# Minibinder substitutions against a TusA family sulfurtransferase

The target is a sulfurtransferase TusA family protein from Polymorphobacter.

Target sequence: MTGPTLIDARGLRCPWPVLRLARALRDGASVELLSDDPAAAGEVAAFAAGRGLKIIASESAAGSMRFVVGG

Starting binder: SLKNKVKKIIKKNKKKFIRILKKQYEKYKNSSSMAAADILFKIKIARKGTRNLLEMADESPEEALRNLEELKEFLGV

Predicted starting complex, target first:
């Protein structure tokens, strides 16, 4: 796959979006994560910082959040 | 009941996760700020994740067990 792996975690409460993000990152270079839990942004940021990963994109619209994480 | 058995398993695993992660924190707290931060994040995730699993077990004990394994994999314990 040449683009980031998509993980659609909308409908999941934290911490599950970050857990799915972490699992997907083991298999690829970057991951696109979708979430609608307002706590996800803080958890993604903390996860990335502790692992030396970059949040390449971070967008929110219509009650949804999109993160692209890689490193 | 299956629900009660699964809740006992989750609670036992929570104690194990926290015990192991706290030992890891003590090992690294003075040698790597990044590793220490990651362990503290894992402790927070272990607490929040197991709280969520106990709620999930009320509705679907089988799903709670599957997600317990996912949590364990993330924590590395």
């Amino acid at each position: 796959m040449t683009g980031p792996t998509l993980i659609d975690a909308r409908g999941l409460r934290c911490p599950w979006p970050v857990l799915r993000l972490a699992r997907a990152l083991r298999d690829g270079a970057s991951v696109e994560l979708l979430s609608d839990d307002p706590a996800a942004a803080g958890e993604v940021a903390a996860f990335a910082a502790g692992r030396g990963l970059k949040i390449i994109a971070s967008e929110s619209a219509a009650g949804s959040m999109r993160f692209v994480v890689g490193g | 009941s299956l629900k009660n058995k699964v809740k006992k398993i989750i609670k036992k695993n929570k104690k194990k996760f926290i015990r192991i992660l706290k030992k890891q924190y003590e090992k690294y707290k003075n040698s790597s700020s990044m590793a220490a931060a990651d362990i503290l994040f894992k402790i927070k995730i272990a607490r929040k994740g197991t709280r969520n699993l106990l709620e999930m077990a009320d509705e679907s004990p089988e799903e709670a067990l599957r997600n317990l394994e996912e949590l364990k994999e993330f924590l590395g314990v």

Every structure and binding outcome here comes from a computed prediction, not a measurement.

## The target's C14 loop and nearby helices

Problem: What does K48Y do in the binder's second helix?

Solution: It is predicted to diminish binding. The lysine packs against target C14 and P15 and forms a salt bridge with target E43. Tyrosine keeps only the C14 contact, so the lost charge pairing is a likely cost. The starting binder remains the parent sequence.

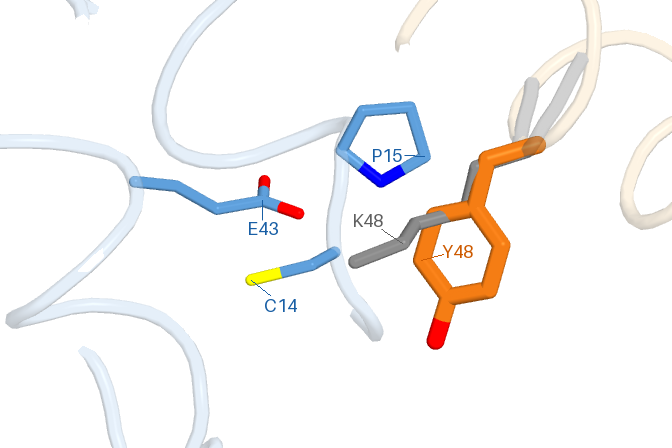
K48Y beside target C14, P15 and E43, with the old side chain gray, the new one orange and target residues blue. The close-ups each come from a single predicted structure, whose polar contacts are dashed; a bond that most other predictions lack is treated as absent in the text.

Problem: How does E59K/E73D fare?

Solution: Predicted binding is improved, and this mutant becomes the parent sequence. Binder position 59 has no stable contact with the target before or after, while the shorter D73 in helix 3 keeps the salt bridge to target R26. These contacts explain neither the gain nor which substitution supplies it.

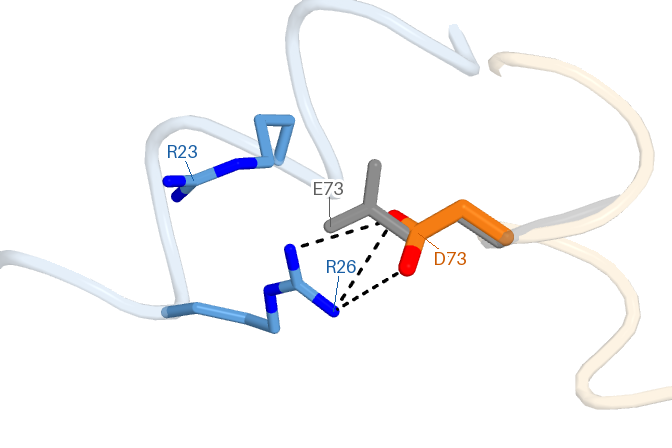
E73D with target R23 and R26.

Problem: What happens with F41M/L53K?

Solution: The pair is expected to hurt badly and is dropped. Binder F41 lies against target V18, E43, A46 and F47, and binder L53 against target W16. The mutant cannot be placed reliably on the target. Losing an aromatic ring or putting a charge beside tryptophan could each be responsible.

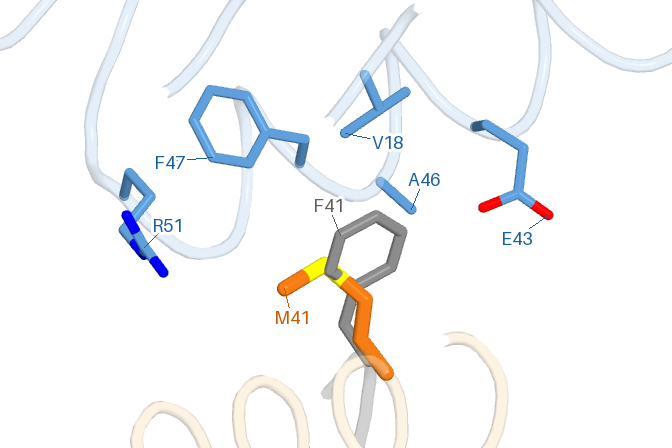
F41M with target V18, E43, A46, F47 and R51.

Problem: Does N52S make a difference?

Solution: Predicted binding is essentially unchanged, so the parent sequence stays. The asparagine only grazes target R13, C14 and W16, whereas serine packs against W16 and hydrogen-bonds to it. Binder M56 also reaches W16, but binder K48 loses target P15, perhaps offsetting the gains.

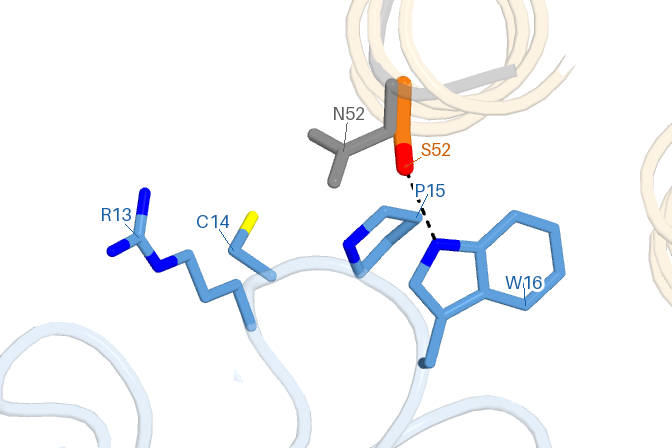
N52S with target R13, C14, P15 and W16.

## The patch around target R51

Problem: What is the effect of D38Y?

Solution: It is predicted to boost binding and joins the parent sequence. Aspartate sits against target G50 and R51, forming a salt bridge with the arginine. Tyrosine keeps both neighbors, replaces the bridge with a hydrogen bond and also reaches target F47.

Nearby, binder I45 gains target E43, while binder M34 loses target G50 and G52 and binder F41 loses target V18. The ring's broader coverage plausibly outweighs these losses.

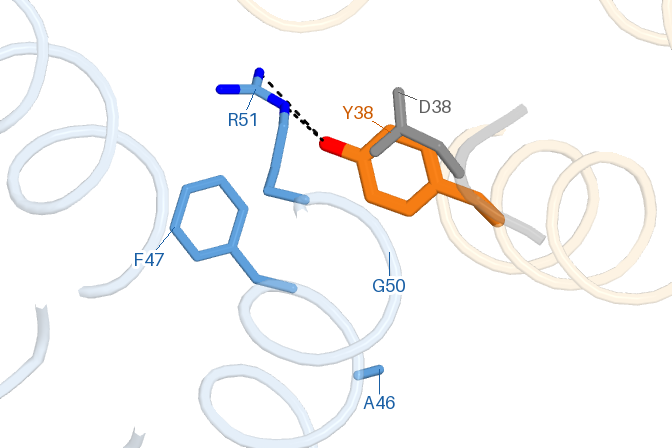
D38Y with target A46, F47, G50 and R51.

Problem: Where does Y38E/D73E lead?

Solution: This mutant is predicted to bind far more weakly and is set aside. Binder E38 forms a salt bridge with target R51 but gives up the tyrosine's packing. Binder E73 bridges to target R23 as well as R26. Extra charge pairs apparently cannot replace the ring, though the reversal at 73 may also contribute.

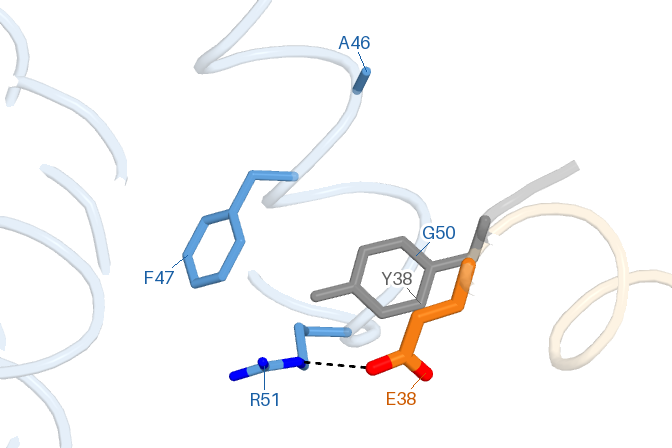
Y38E with target A46, F47, G50 and R51.

## Around target W16

Problem: How does L2M/N52S compare with the parent sequence?

Solution: Predicted binding stays about level, and neither substitution is kept. Binder position 2, in helix 1, makes no lasting target contact either way. In the current parent sequence, N52 hydrogen-bonds to the backbone of target C14, and serine trades this for a bond and packing with target W16. Binder helix 3 gains contacts with target R20 and R23, while binder Y38, I45 and K48 each lose one.

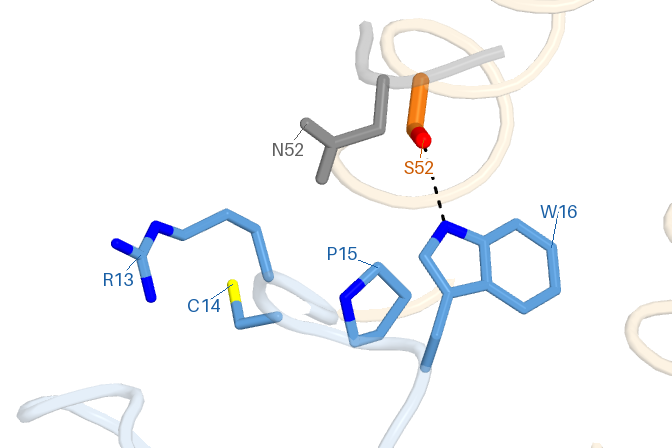
N52S with target R13, C14, P15 and W16.

Problem: And K8R/N52S?

Solution: There is little change in predicted binding, so the parent sequence stands. Neither lysine nor arginine at position 8 in binder helix 1 holds a contact with the target. Binder S52 again favors target W16 over C14, in what looks like an even exchange.

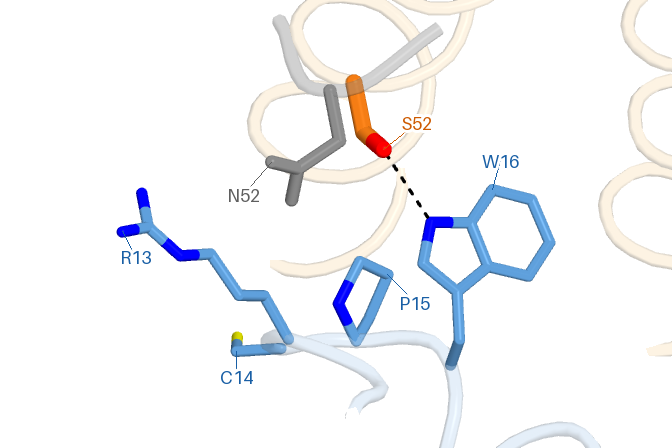
N52S beside target R13, C14, P15 and W16.

Problem: What does N67I/E70D do in binder helix 3?

Solution: Predicted binding is sharply reduced, and the mutant is discarded. Isoleucine packs against target W16, as asparagine does. Binder E70 forms salt bridges with target R20 and R23, but aspartate loses both and merely brushes target L19. Being one carbon shorter, it probably cannot reach the arginines, although a cost from N67I cannot be excluded.

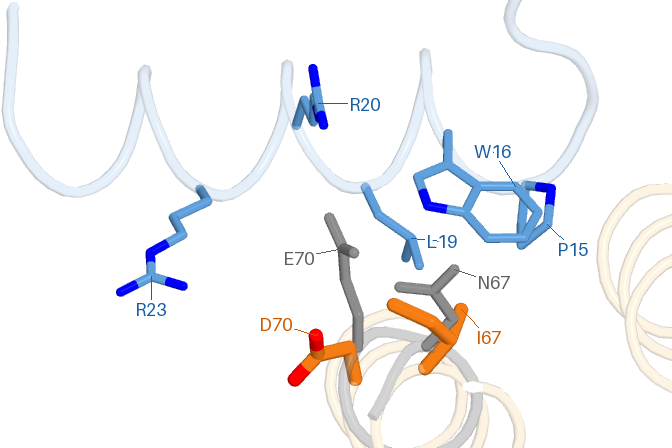
N67I and E70D with target P15, W16, L19, R20 and R23.

## Along binder helix 2

Problem: What comes of Y38Q/K48Q?

Solution: It is expected to hurt considerably and is not kept. Binder Q38 only skims target G50 and R51, with no F47 contact. Binder Q48 keeps target P15, loses C14 and has a hydrogen bond to E43 in place of the salt bridge. Either change could matter.

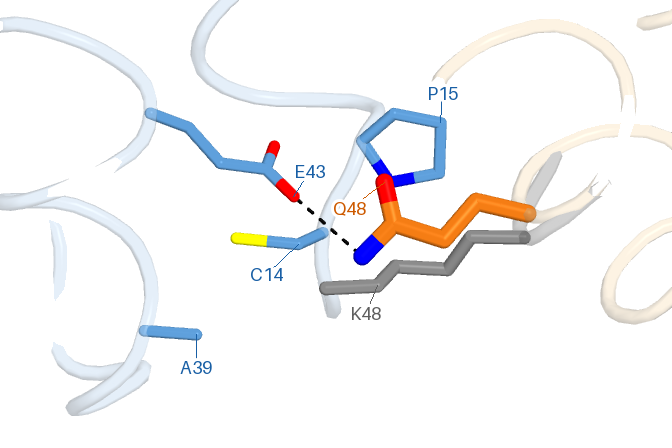
K48Q with target C14, P15, A39 and E43.

Problem: What about K48G?

Solution: The mutant is predicted to bind more weakly, so lysine stays. Glycine has no side chain to pair with target E43 or cover C14, and it scarcely meets P15. It may also loosen the helix. With both bulky tyrosine and tiny glycine falling short, lysine's combination of reach and charge seems to matter.

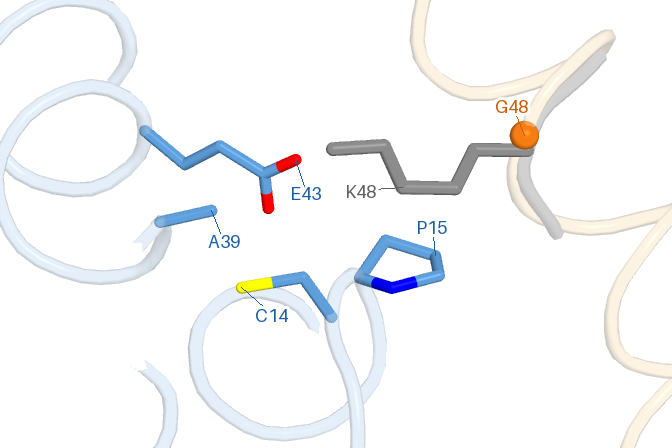
K48G with target C14, P15, A39 and E43.

Problem: How does Y38H/G49Q perform?

Solution: It is predicted to diminish binding greatly and is left behind. Histidine still packs against target F47 and G50 but loses R51. Where binder G49 lightly touches target P15 and W16, glutamine presses against W16 and L19. Binder E70 also loses target R20, so the added bulk might shift the helices, but the two substitutions cannot be separated.

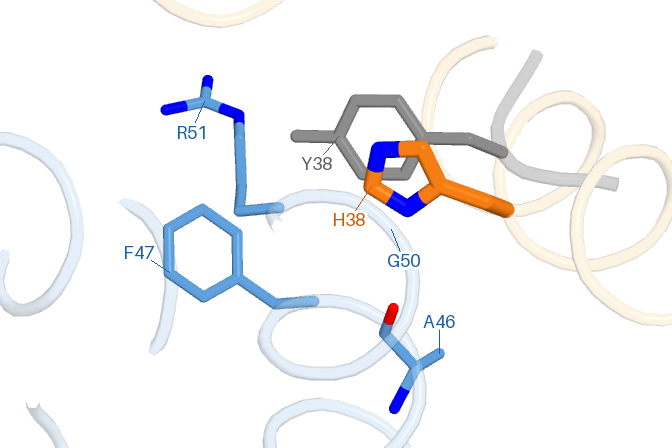
Y38H with target A46, F47, G50 and R51.

Problem: What does N52S do alone, now that the parent sequence carries Y38?

Solution: Predicted binding is about the same, and N52 is retained. The hydrogen bond moves from the backbone of target C14 to W16. Binder M56 gains target W16 and binder N67 bonds to target R20, while binder I45 loses target E43. Either small polar residue appears to suit position 52.

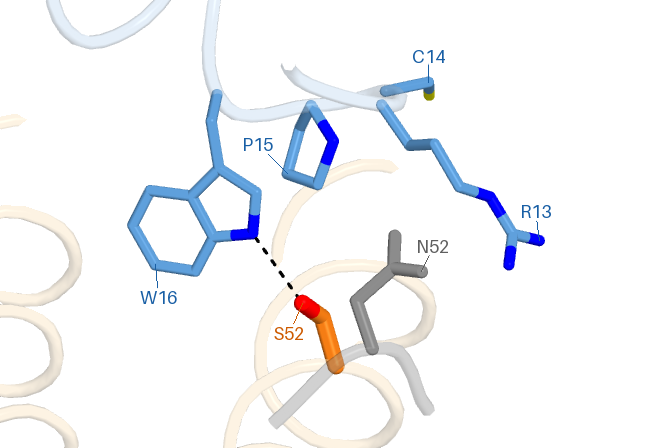
N52S near target R13, C14, P15 and W16.

## The target's F47 and R20 surfaces

Problem: What follows from F41Q/N67S?

Solution: Predicted binding is much reduced, and the parent sequence is kept. Binder Q41 still packs against target A46 and F47 and adds hydrogen bonds to the backbone of E43 and F47. Binder S67 keeps target W16. A polar amide is probably a poor replacement for phenylalanine on this largely nonpolar patch, though N67S may share the cost.

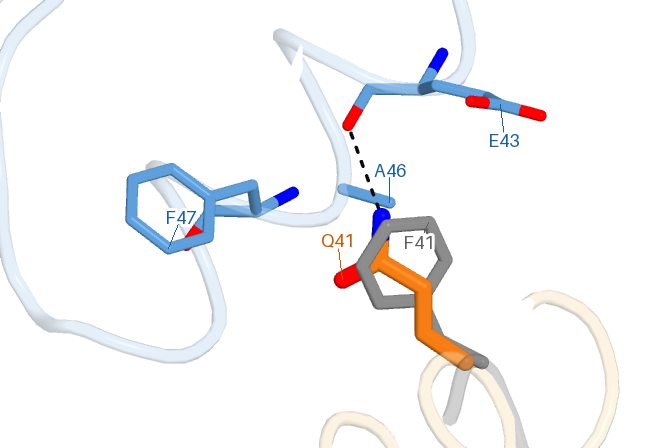
F41Q with target E43, A46 and F47.

Problem: How does the binder respond to F41I/E70Y?

Solution: The pair is expected to hurt severely and is not carried forward. No dependable complex is predicted, so the new contacts are unknown. The substitutions remove both the ring facing target F47 and the charge that pairs with target R20 and R23, and either loss could be important.

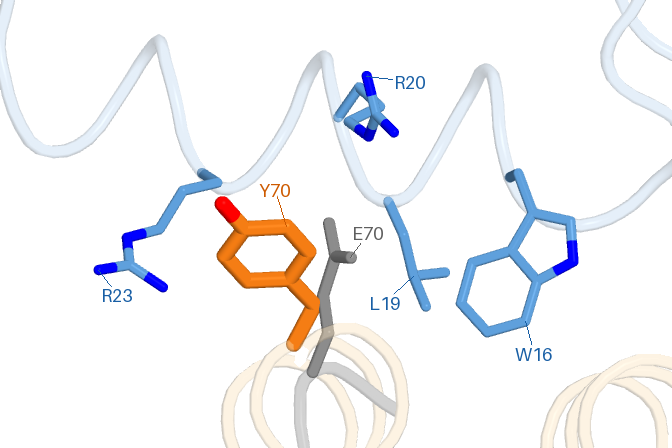
E70Y with target W16, L19, R20 and R23.

Problem: What is the result of Y38Q/G49L?

Solution: This mutant is predicted to bind much more weakly and is rejected. Its position on the target is uncertain. It removes the tyrosine that covers target F47, G50 and R51, and leucine may crowd target P15 and W16, but neither effect is isolated.

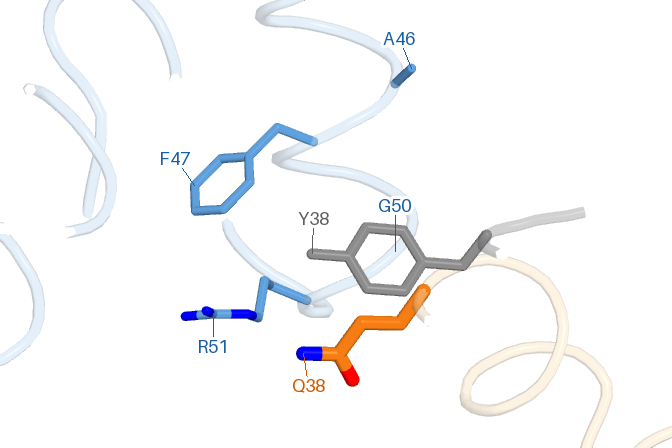
Y38Q with target A46, F47, G50 and R51.

## The whole interface

The best design carries D38Y/E59K/E73D. It has a confidently modelled interface and is predicted to bind far more tightly than the starting binder.

Final binder: SLKNKVKKIIKKNKKKFIRILKKQYEKYKNSSSMAAAYILFKIKIARKGTRNLLEMADKSPEEALRNLEELKDFLGV

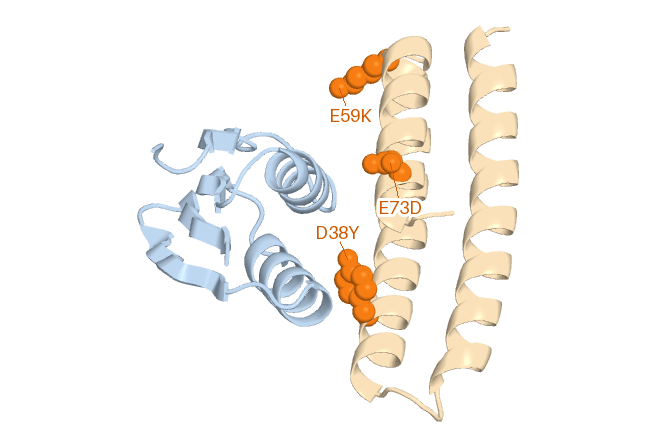
The final complex, with the target pale blue, the binder pale orange and side chains that differ from the start as orange spheres.

On binder helix 2, the predictions favor tyrosine at 38 against target F47, G50 and R51, and lysine at 48 reaching target E43. Single substitutions support both choices. Position 52 accepts asparagine or serine. Paired substitutions suggest keeping phenylalanine at 41, glycine at 49 and leucine at 53.

On binder helix 3, the predictions favor glutamate at 70 for target R20 and R23, and aspartate at 73 for target R26, though both were only changed in pairs. Binder I45, L71 and F74, never varied, add nonpolar packing against target P15, L19, A22 and F47.

The modelled results argue against replacing the rings at 38 and 41, removing the charge at 48, enlarging 49, or shortening or neutralizing 70. They favor close packing backed by well-placed salt bridges, and extra polar contacts alone give no assurance of better predicted binding.